Interviewer: What is the target?

Designer: A DUF1983 domain-containing protein from Ramlibacter, possibly just one domain of it.

Interviewer: The target sequence is MQVPHIFSPGFPSKANEVNENFAALAAAITDLEARVAAVEGAAPIPGKYFLMGYQTGLIPGGPGGAVIEGIVYTGNLTLGDGTTSGNVSAAITESKNELHISPSGSGRQFVQTPETIEGSWNTTSGAALALVMPSDPGQPPRTLRFARGAGRLFIGNHLNAGDGSSVMLFLIRTGNL

The starting 68-residue minibinder is ERERKKFSVGGEYSKEFLEYIKENLTPEEIEEVFELIEEVGASEVDVYITRSGGKNDLIVAPSRSLRR

Predicted complex (target, then binder):
């Protein structure tokens, strides 16, 4: 940012030029305040996001034993254009850390798996944001619901009664489409 | 010493999985693996095999993912 008038030592300053410099600074401050308010307020939902998450689960033991599993999700998510709904496209990595316990012994295993996900988003399912993703054939779609955090953040937490797992997810807006 | 293997199986079984169970499991254990896979019934299944002293411990479970 530059001001309209540069003053030199030993030369009288004019009141109108001083006032014009103050007006330019006030306009710049007003612009910065508007930009900060936009960041602190609700950014538009369509955009590019970083996804981060954590899931835990237990595979109950039988004669062959049990597996305790922790999964870290990381990746990029695009929420497509729309007012109350749109498309979802995601490229994520699932990083699974598993403790395998059996009658013959125990051990740990770490597996990373890339995954692409296509789906839809909406704001009409009783949450600030809902992501709807296809599941297995014959199963209903998976819906993940998020509360709006400060600025660019969505936070979701789900207990999955079907497999006894808990999932926590964060969506952090990183840019426009 | 113990050997631990995990295979993720879906519609088609990989050559690696089929060769491993043929070489390392008894016919009865092979039958058990496929019975467990069918019992789980998910589109993707994880098969865990722990071998120690010629004995195999088998765990079969649905593969977890964000959309399931």
């Amino acid at each position: 940012m530059q001001v309209p008038h540069i003053f030199s030592p030993g030369f009288p300053s004019k009141a109108n030029e001083v006032n014009e410099n103050f007006a330019a600074l006030a306009a710049a401050i007003t612009d910065l305040e508007a930009r900060v308010a936009a960041v602190e307020g609700a950014a538009p939902i369509p955009g590019k996001y970083f996804l981060m998450g954590y899931q835990t689960g237990l595979i109950p033991g039988g004669p062959g034993g049990a597996v305790i599993e922790g999964i870290v999700y990381t990746g990029n998510l695009t929420l497509g254009d729309g007012t109350t709904s749109g498309n979802v496209s995601a490229a994520i990595t699932e990083s699974k850390n598993e403790l395998h316990i059996s009658p013959s012994g125990s051990g740990r295993q770490f597996v990373q798996t890339p995954e692409t996900i296509e789906g839809s988003w909406n704001t009409t399912s009783g949450a600030a944001l809902a992501l709807v993703m296809p599941s297995d054939p014959g199963q209903p779609p998976r819906t993940l619901r998020f509360a709006r955090g400060a600025g660019r953040l969505f936070i979701g937490n789900h207990l999955n009664a079907g497999d006894g797992s808990s999932v926590m997810l964060f969506l952090i807006r990183t840019g426009n489409l | 010493e113990r050997e631990r293997k995990k295979f993720s199986v879906g519609g088609e079984y990989s050559k690696e999985f089929l060769e491993y169970i043929k070489e390392n499991l008894t016919p009865e254990e092979i039958e058990e693996v496929f019975e467990l896979i069918e019992e789980v019934g998910a589109s993707e299944v994880d098969v865990y095999i722990t071998r120690s002293g010629g004995k195999n411990d088998l765990i079969v479970a649905p593969s977890r993912s964000l959309r399931r």

Where does it sit?

Designer: Mostly on the target's strands. The binder's own strands meet the target's Val67, Glu98 and His100, while its tail reaches Tyr73, Glu115 and Arg142. All structures and binding changes here are computed, not measured.

Interviewer: Does a candidate with asparagine in place of Arg2, glutamine in place of Leu66 and histidine in place of Arg67 hurt predicted binding?

Designer: Yes, it hurts predicted binding, and its pose is uncertain. In the parent sequence, our best so far, Leu66 rests against the target's Tyr73, Ile92 and Leu169, and Arg67 forms a salt bridge with the target's Glu115. Polar glutamine may suit that greasy patch poorly, but the substitutions can't be judged separately.

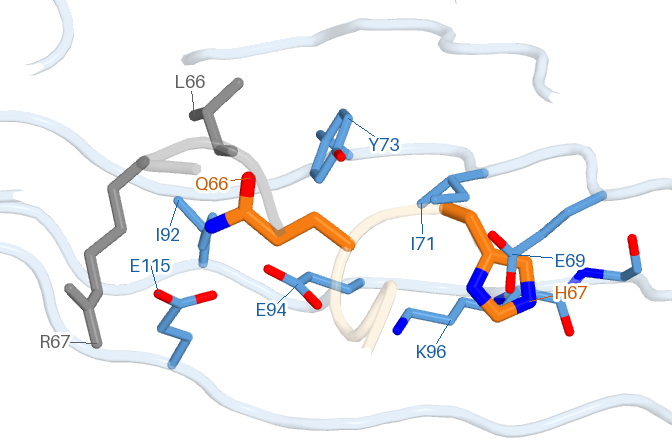
Glutamine in place of Leu66 and histidine in place of Arg67, overlaid on the parent's pose near the target's Tyr73 and Glu115, with old side chains gray, new ones orange and target residues blue. Here and below, any dashes link polar atoms that lie close in one sampled model; the text counts only contacts that most of the models share.

Interviewer: Is arginine in place of Lys6 likely to strengthen binding?

Designer: Yes, likely, and it joins the parent sequence. On the binder's first strand, lysine pairs with the target's Glu98 and touches Gln109. Arginine keeps both and adds packing against Glu98 and Val111. Its longer reach and flat, charged tip may outweigh approaching the target's positive Lys96.

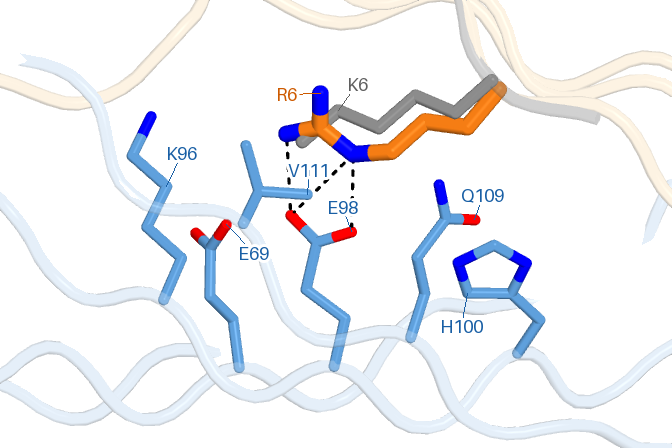
Arginine in place of Lys6, near the target's Lys96, Glu98, Gln109 and Val111.

Interviewer: Are histidine in place of Arg64 and leucine in place of Arg67 bad news for predicted binding?

Designer: Yes, predicted binding suffers badly, with no reliable pose. In the parent's tail, Arg64 pairs with the target's Glu69 and Asp163, and Arg67 with Glu115. Removing both positive charges together may loosen the tail, though that says little about either alone.

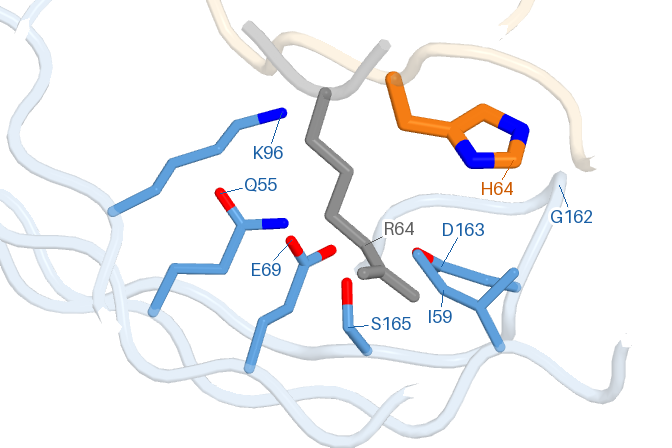
Histidine in place of Arg64, near the target's Glu69 and Asp163.

Interviewer: Do histidine in place of Thr50 and leucine in place of Arg67 compromise predicted binding?

Designer: No, they're a predicted improvement, and both carry forward. On the binder's second strand, threonine only grazes the target, whereas histidine hydrogen-bonds to the target's His100 and Ser102 and lies against Ile101 and Ser106. A polar ring plausibly suits that surface. Leu67 trades the salt bridge for packing on the target's Glu115 and Ile117. Either substitution could drive the gain.

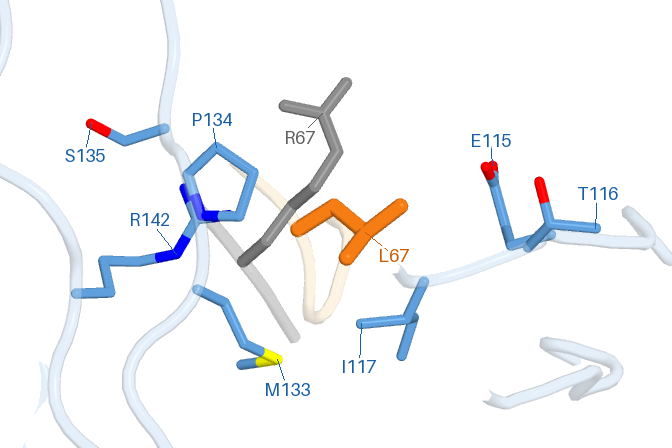
Leucine in place of Arg67, near the target's Glu115, Ile117 and Met133.

Interviewer: Is the target expected to be held less tightly with aspartate in place of Arg2, tyrosine in place of Ser65 and glutamate in place of Leu67?

Designer: Yes, far less tightly in the prediction, and the pose is unresolved. The parent's Arg2 and Ser65 make little contact, but Leu67 leans on the target's Glu115. Glutamate there could be repelled, and tyrosine might crowd the tail. We keep the parent sequence.

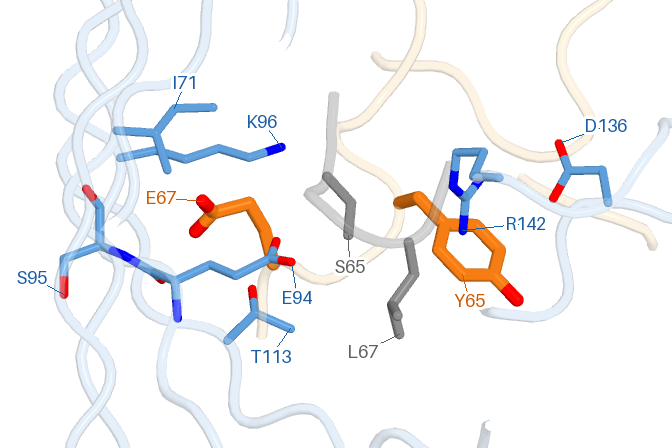
Glutamate in place of Leu67 and tyrosine in place of Ser65, overlaid on the parent's pose near the target's Glu94, Lys96 and Arg142.

Interviewer: Does the candidate with phenylalanine in place of Arg2, glutamate in place of Arg4 and asparagine in place of Asp57 outperform the parent at predicted binding?

Designer: Yes, it's predicted to outperform, and becomes the parent sequence. Where Arg2 has no lasting contact, phenylalanine covers the target's Ser104, Gly105 and Ser106, whose small size may leave room for a ring. Glu4 gives up arginine's hydrogen bond to the target's Ser106 backbone, but bonds to Gln109 and touches His100. Asn57, like aspartate, bonds to the target's Ser104. The credit can't be divided.

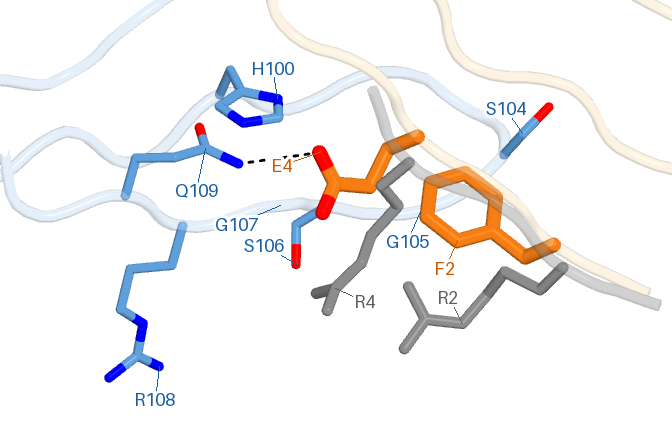
Glutamate in place of Arg4 and phenylalanine in place of Arg2, near the target's His100, Gly105 and Gln109.

Interviewer: Do isoleucine in place of His50, tyrosine in place of Ile59 and serine in place of Arg64 hurt predicted binding?

Designer: Yes, predicted binding drops sharply, and no trustworthy pose emerges. Isoleucine can't supply His50's side-chain hydrogen bonds, and serine can't replace Arg64's salt bridge to the target's Asp163. The binder's Ile59, on its third strand, fits against the target's Gly61, Gly65 and Ala66, where tyrosine may be too bulky.

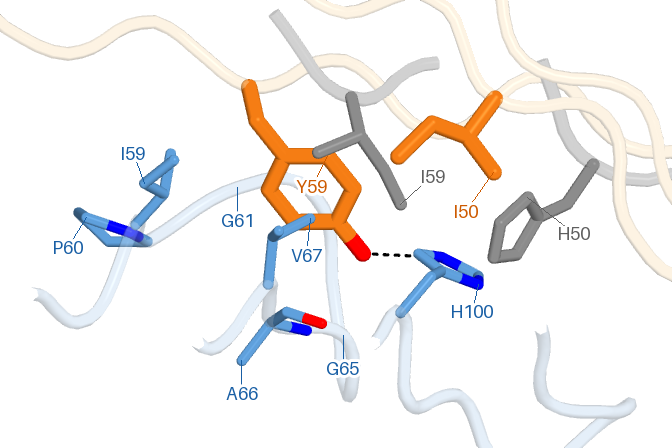
Tyrosine in place of Ile59 and isoleucine in place of His50, near the target's Gly65, Ala66 and His100.

Interviewer: Are phenylalanine in place of His50, aspartate in place of Asn57 and asparagine in place of Arg64 likely to strengthen binding?

Designer: No, they probably weaken it greatly, and the placement is doubtful. Phenylalanine keeps a ring but lacks the nitrogens that bond to the target's His100 and Ser102. Aspartate already works at position 57 in earlier parents, so I suspect the other substitutions more.

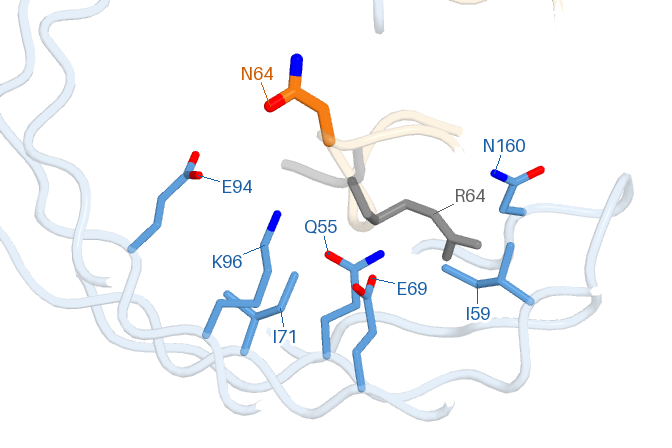
Asparagine in place of Arg64, overlaid on the parent's pose near the target's Gln55, Glu69 and Ile71.

Interviewer: Is histidine in place of Arg6 bad news for predicted binding?

Designer: Yes, predicted binding suffers, so arginine stays. Histidine hydrogen-bonds to the target's Gln109 but loses the salt bridge to Glu98. The binder's Glu4 also loses its bond to Gln109, and Tyr48 its packing on Glu98. A shorter, mostly neutral side chain seems to support this cluster less well.

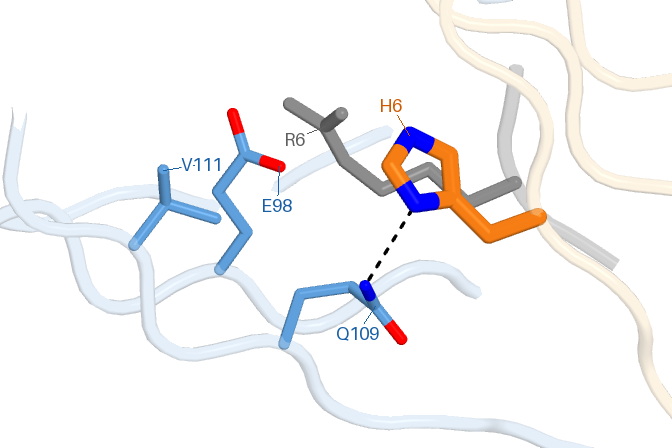
Histidine in place of Arg6, near the target's Glu98, Gln109 and Val111.

Interviewer: Do phenylalanine in place of His50, leucine in place of Ala61 and methionine in place of Arg64 compromise predicted binding?

Designer: Yes, they severely compromise it in the model, leaving no dependable pose. Leucine adds bulk where Ala61 touches the target's Ile59, and the other substitutions remove hydrogen bonding and charge. Extra hydrophobic surface apparently doesn't compensate in this combination.

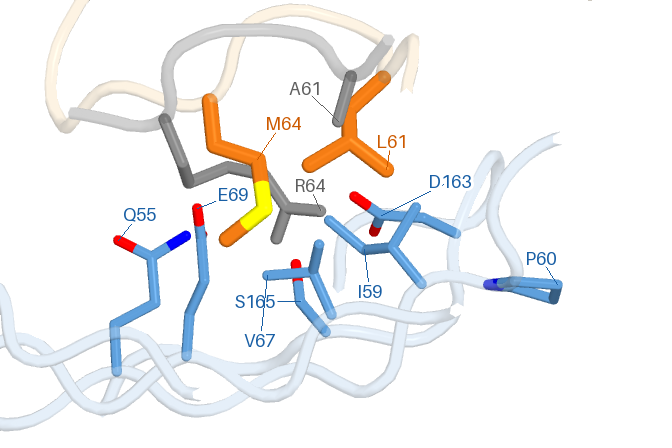
Methionine in place of Arg64 and leucine in place of Ala61, near the target's Ile59, Val67 and Asp163.

Interviewer: Is the target expected to be held less tightly with threonine in place of Glu4, tyrosine in place of Arg64 and glutamine in place of Leu66?

Designer: Yes, much less tightly by prediction, and the arrangement is unclear. Threonine may not reach the target's Gln109, and tyrosine can't form Arg64's salt bridge. Glutamine again puts a polar group where leucine meets the target's Tyr73, Ile92 and Leu169. Any of these could contribute.

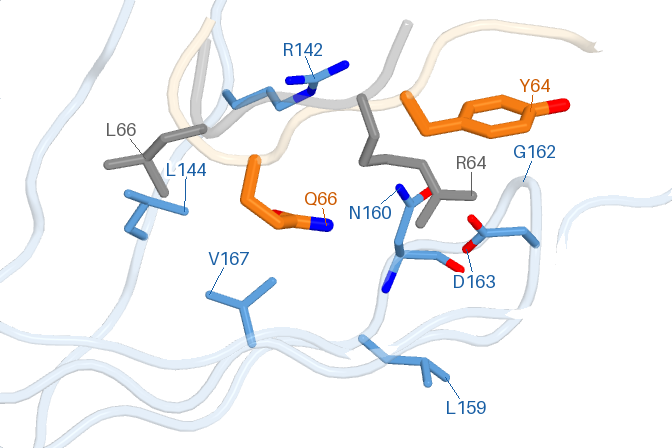
Glutamine in place of Leu66 and tyrosine in place of Arg64, near the target's Arg142, Leu144 and Asp163.

Interviewer: Does the candidate with arginine in place of Phe2, lysine in place of Arg6 and serine in place of Arg64 outperform the parent at predicted binding?

Designer: No, it's predicted to underperform by a wide margin, without a settled pose. It removes the ring over the target's Gly105, reverses the favorable substitution at position 6 and shortens a tail side chain that touches the target's Gln55 and Ile71. The losses may add up.

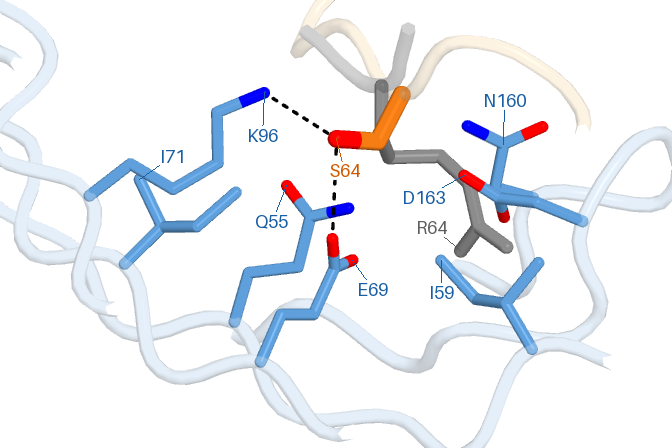
Serine in place of Arg64, near the target's Gln55, Ile71 and Asp163.

Interviewer: Do tyrosine in place of Ser52, isoleucine in place of Ala61 and histidine in place of Arg64 hurt predicted binding?

Designer: No, they help in the prediction, and all carry forward. Ile61 keeps alanine's contact with the target's Ile59 and adds Val67, a plausible hydrophobic gain, though untested alone. Tyr52, like serine, only brushes the target. His64 gives up arginine's contacts, but the tail rearranges, with Arg68 now pairing with the target's Glu69 and Asp163. So Arg64 is replaceable here. The binder's Arg6 also trades its salt bridge for a bond to the target's Arg108 backbone.

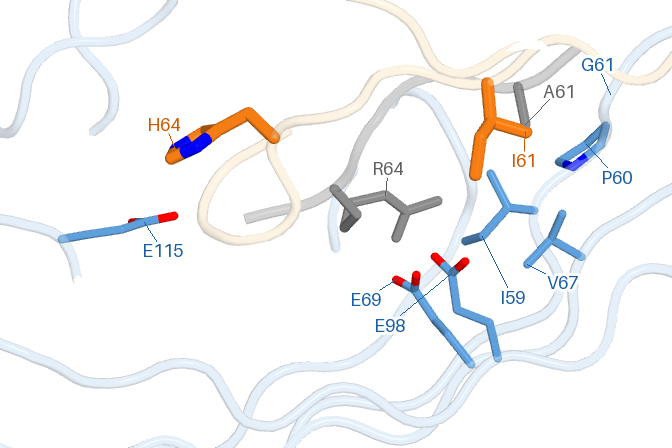
Histidine in place of Arg64 and isoleucine in place of Ala61, near the target's Ile59, Val67 and Glu115.

Interviewer: Are valine in place of His50, tyrosine in place of Ile59 and glutamine in place of Arg68 likely to strengthen binding?

Designer: No, they probably weaken it drastically, and the pose is unreliable. Valine can't keep His50's bond to the target's Ser102, tyrosine again risks crowding the target's Gly65 and Ala66, and neutral glutamine can't keep Arg68's salt bridges. The parent sequence stands.

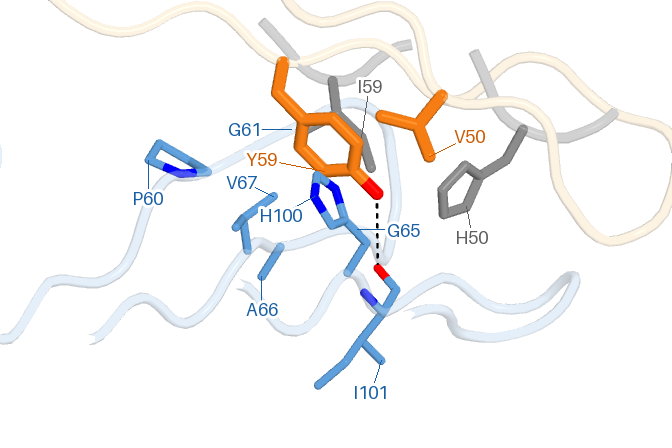
Tyrosine in place of Ile59 and valine in place of His50, near the target's Gly65, Ala66 and His100.

Interviewer: Are tyrosine in place of Leu36, asparagine in place of Ile61 and methionine in place of Leu67 bad news for predicted binding?

Designer: Yes, predicted binding suffers heavily, with no convincing pose. Asparagine brings a polar group to the target's Ile59 and Val67, a plausible mismatch. But tyrosine also enlarges a helix residue that skims the target's Gly62 and Pro63, and methionine alters one now resting on its Met133, Arg142 and Leu144.

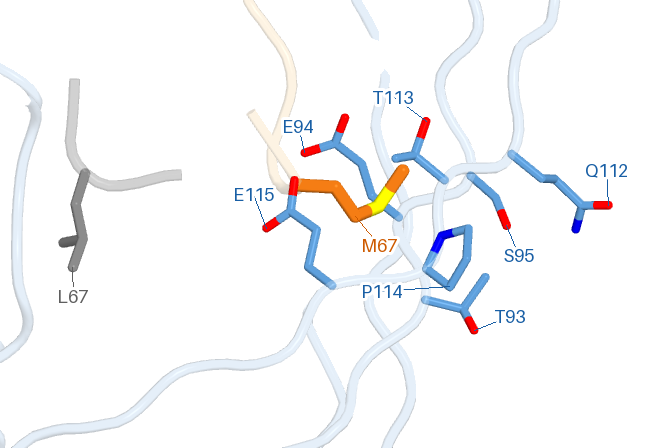
Methionine in place of Leu67, overlaid on the parent's pose near the target's Glu94, Thr113 and Glu115.

Interviewer: Which design is best overall?

Designer: The candidate that introduces Tyr52, Ile61 and His64, while inheriting Phe2, Glu4, Arg6, His50, Asn57 and Leu67. It's predicted to bind far better than the start, with a confidently modelled interface.

Its sequence is EFEEKRFSVGGEYSKEFLEYIKENLTPEEIEEVFELIEEVGASEVDVYIHRYGGKNNLIVIPSHSLLR

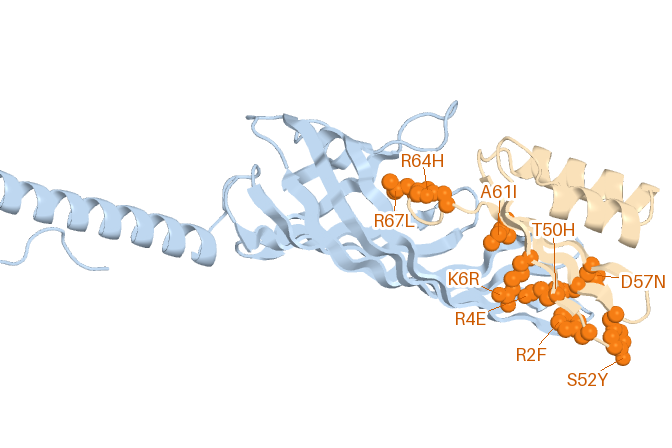
The final complex, target pale blue and binder pale orange, with side chains that differ from the start as orange spheres.

Interviewer: What does this target want from a binder?

Designer: The predictions favor long, positive arginine at binder position 6, near the target's Glu98 and Gln109, the only preference tested in isolation. They also favor a ring at 2 over the target's Gly105, and hydrogen-bonding side chains at 4, 48, 50 and 57 along its Glu98-to-Gln109 stretch. Aliphatic residues suit binder positions 59, 61, 66 and 67, with a positive tail residue reaching the target's Glu69 and Asp163.

They disfavor histidine at 6. Less certainly, since these substitutions come in groups, they argue against nonpolar residues at 50, tyrosine at 59, polar residues at 61 or 66, and glutamate at 67.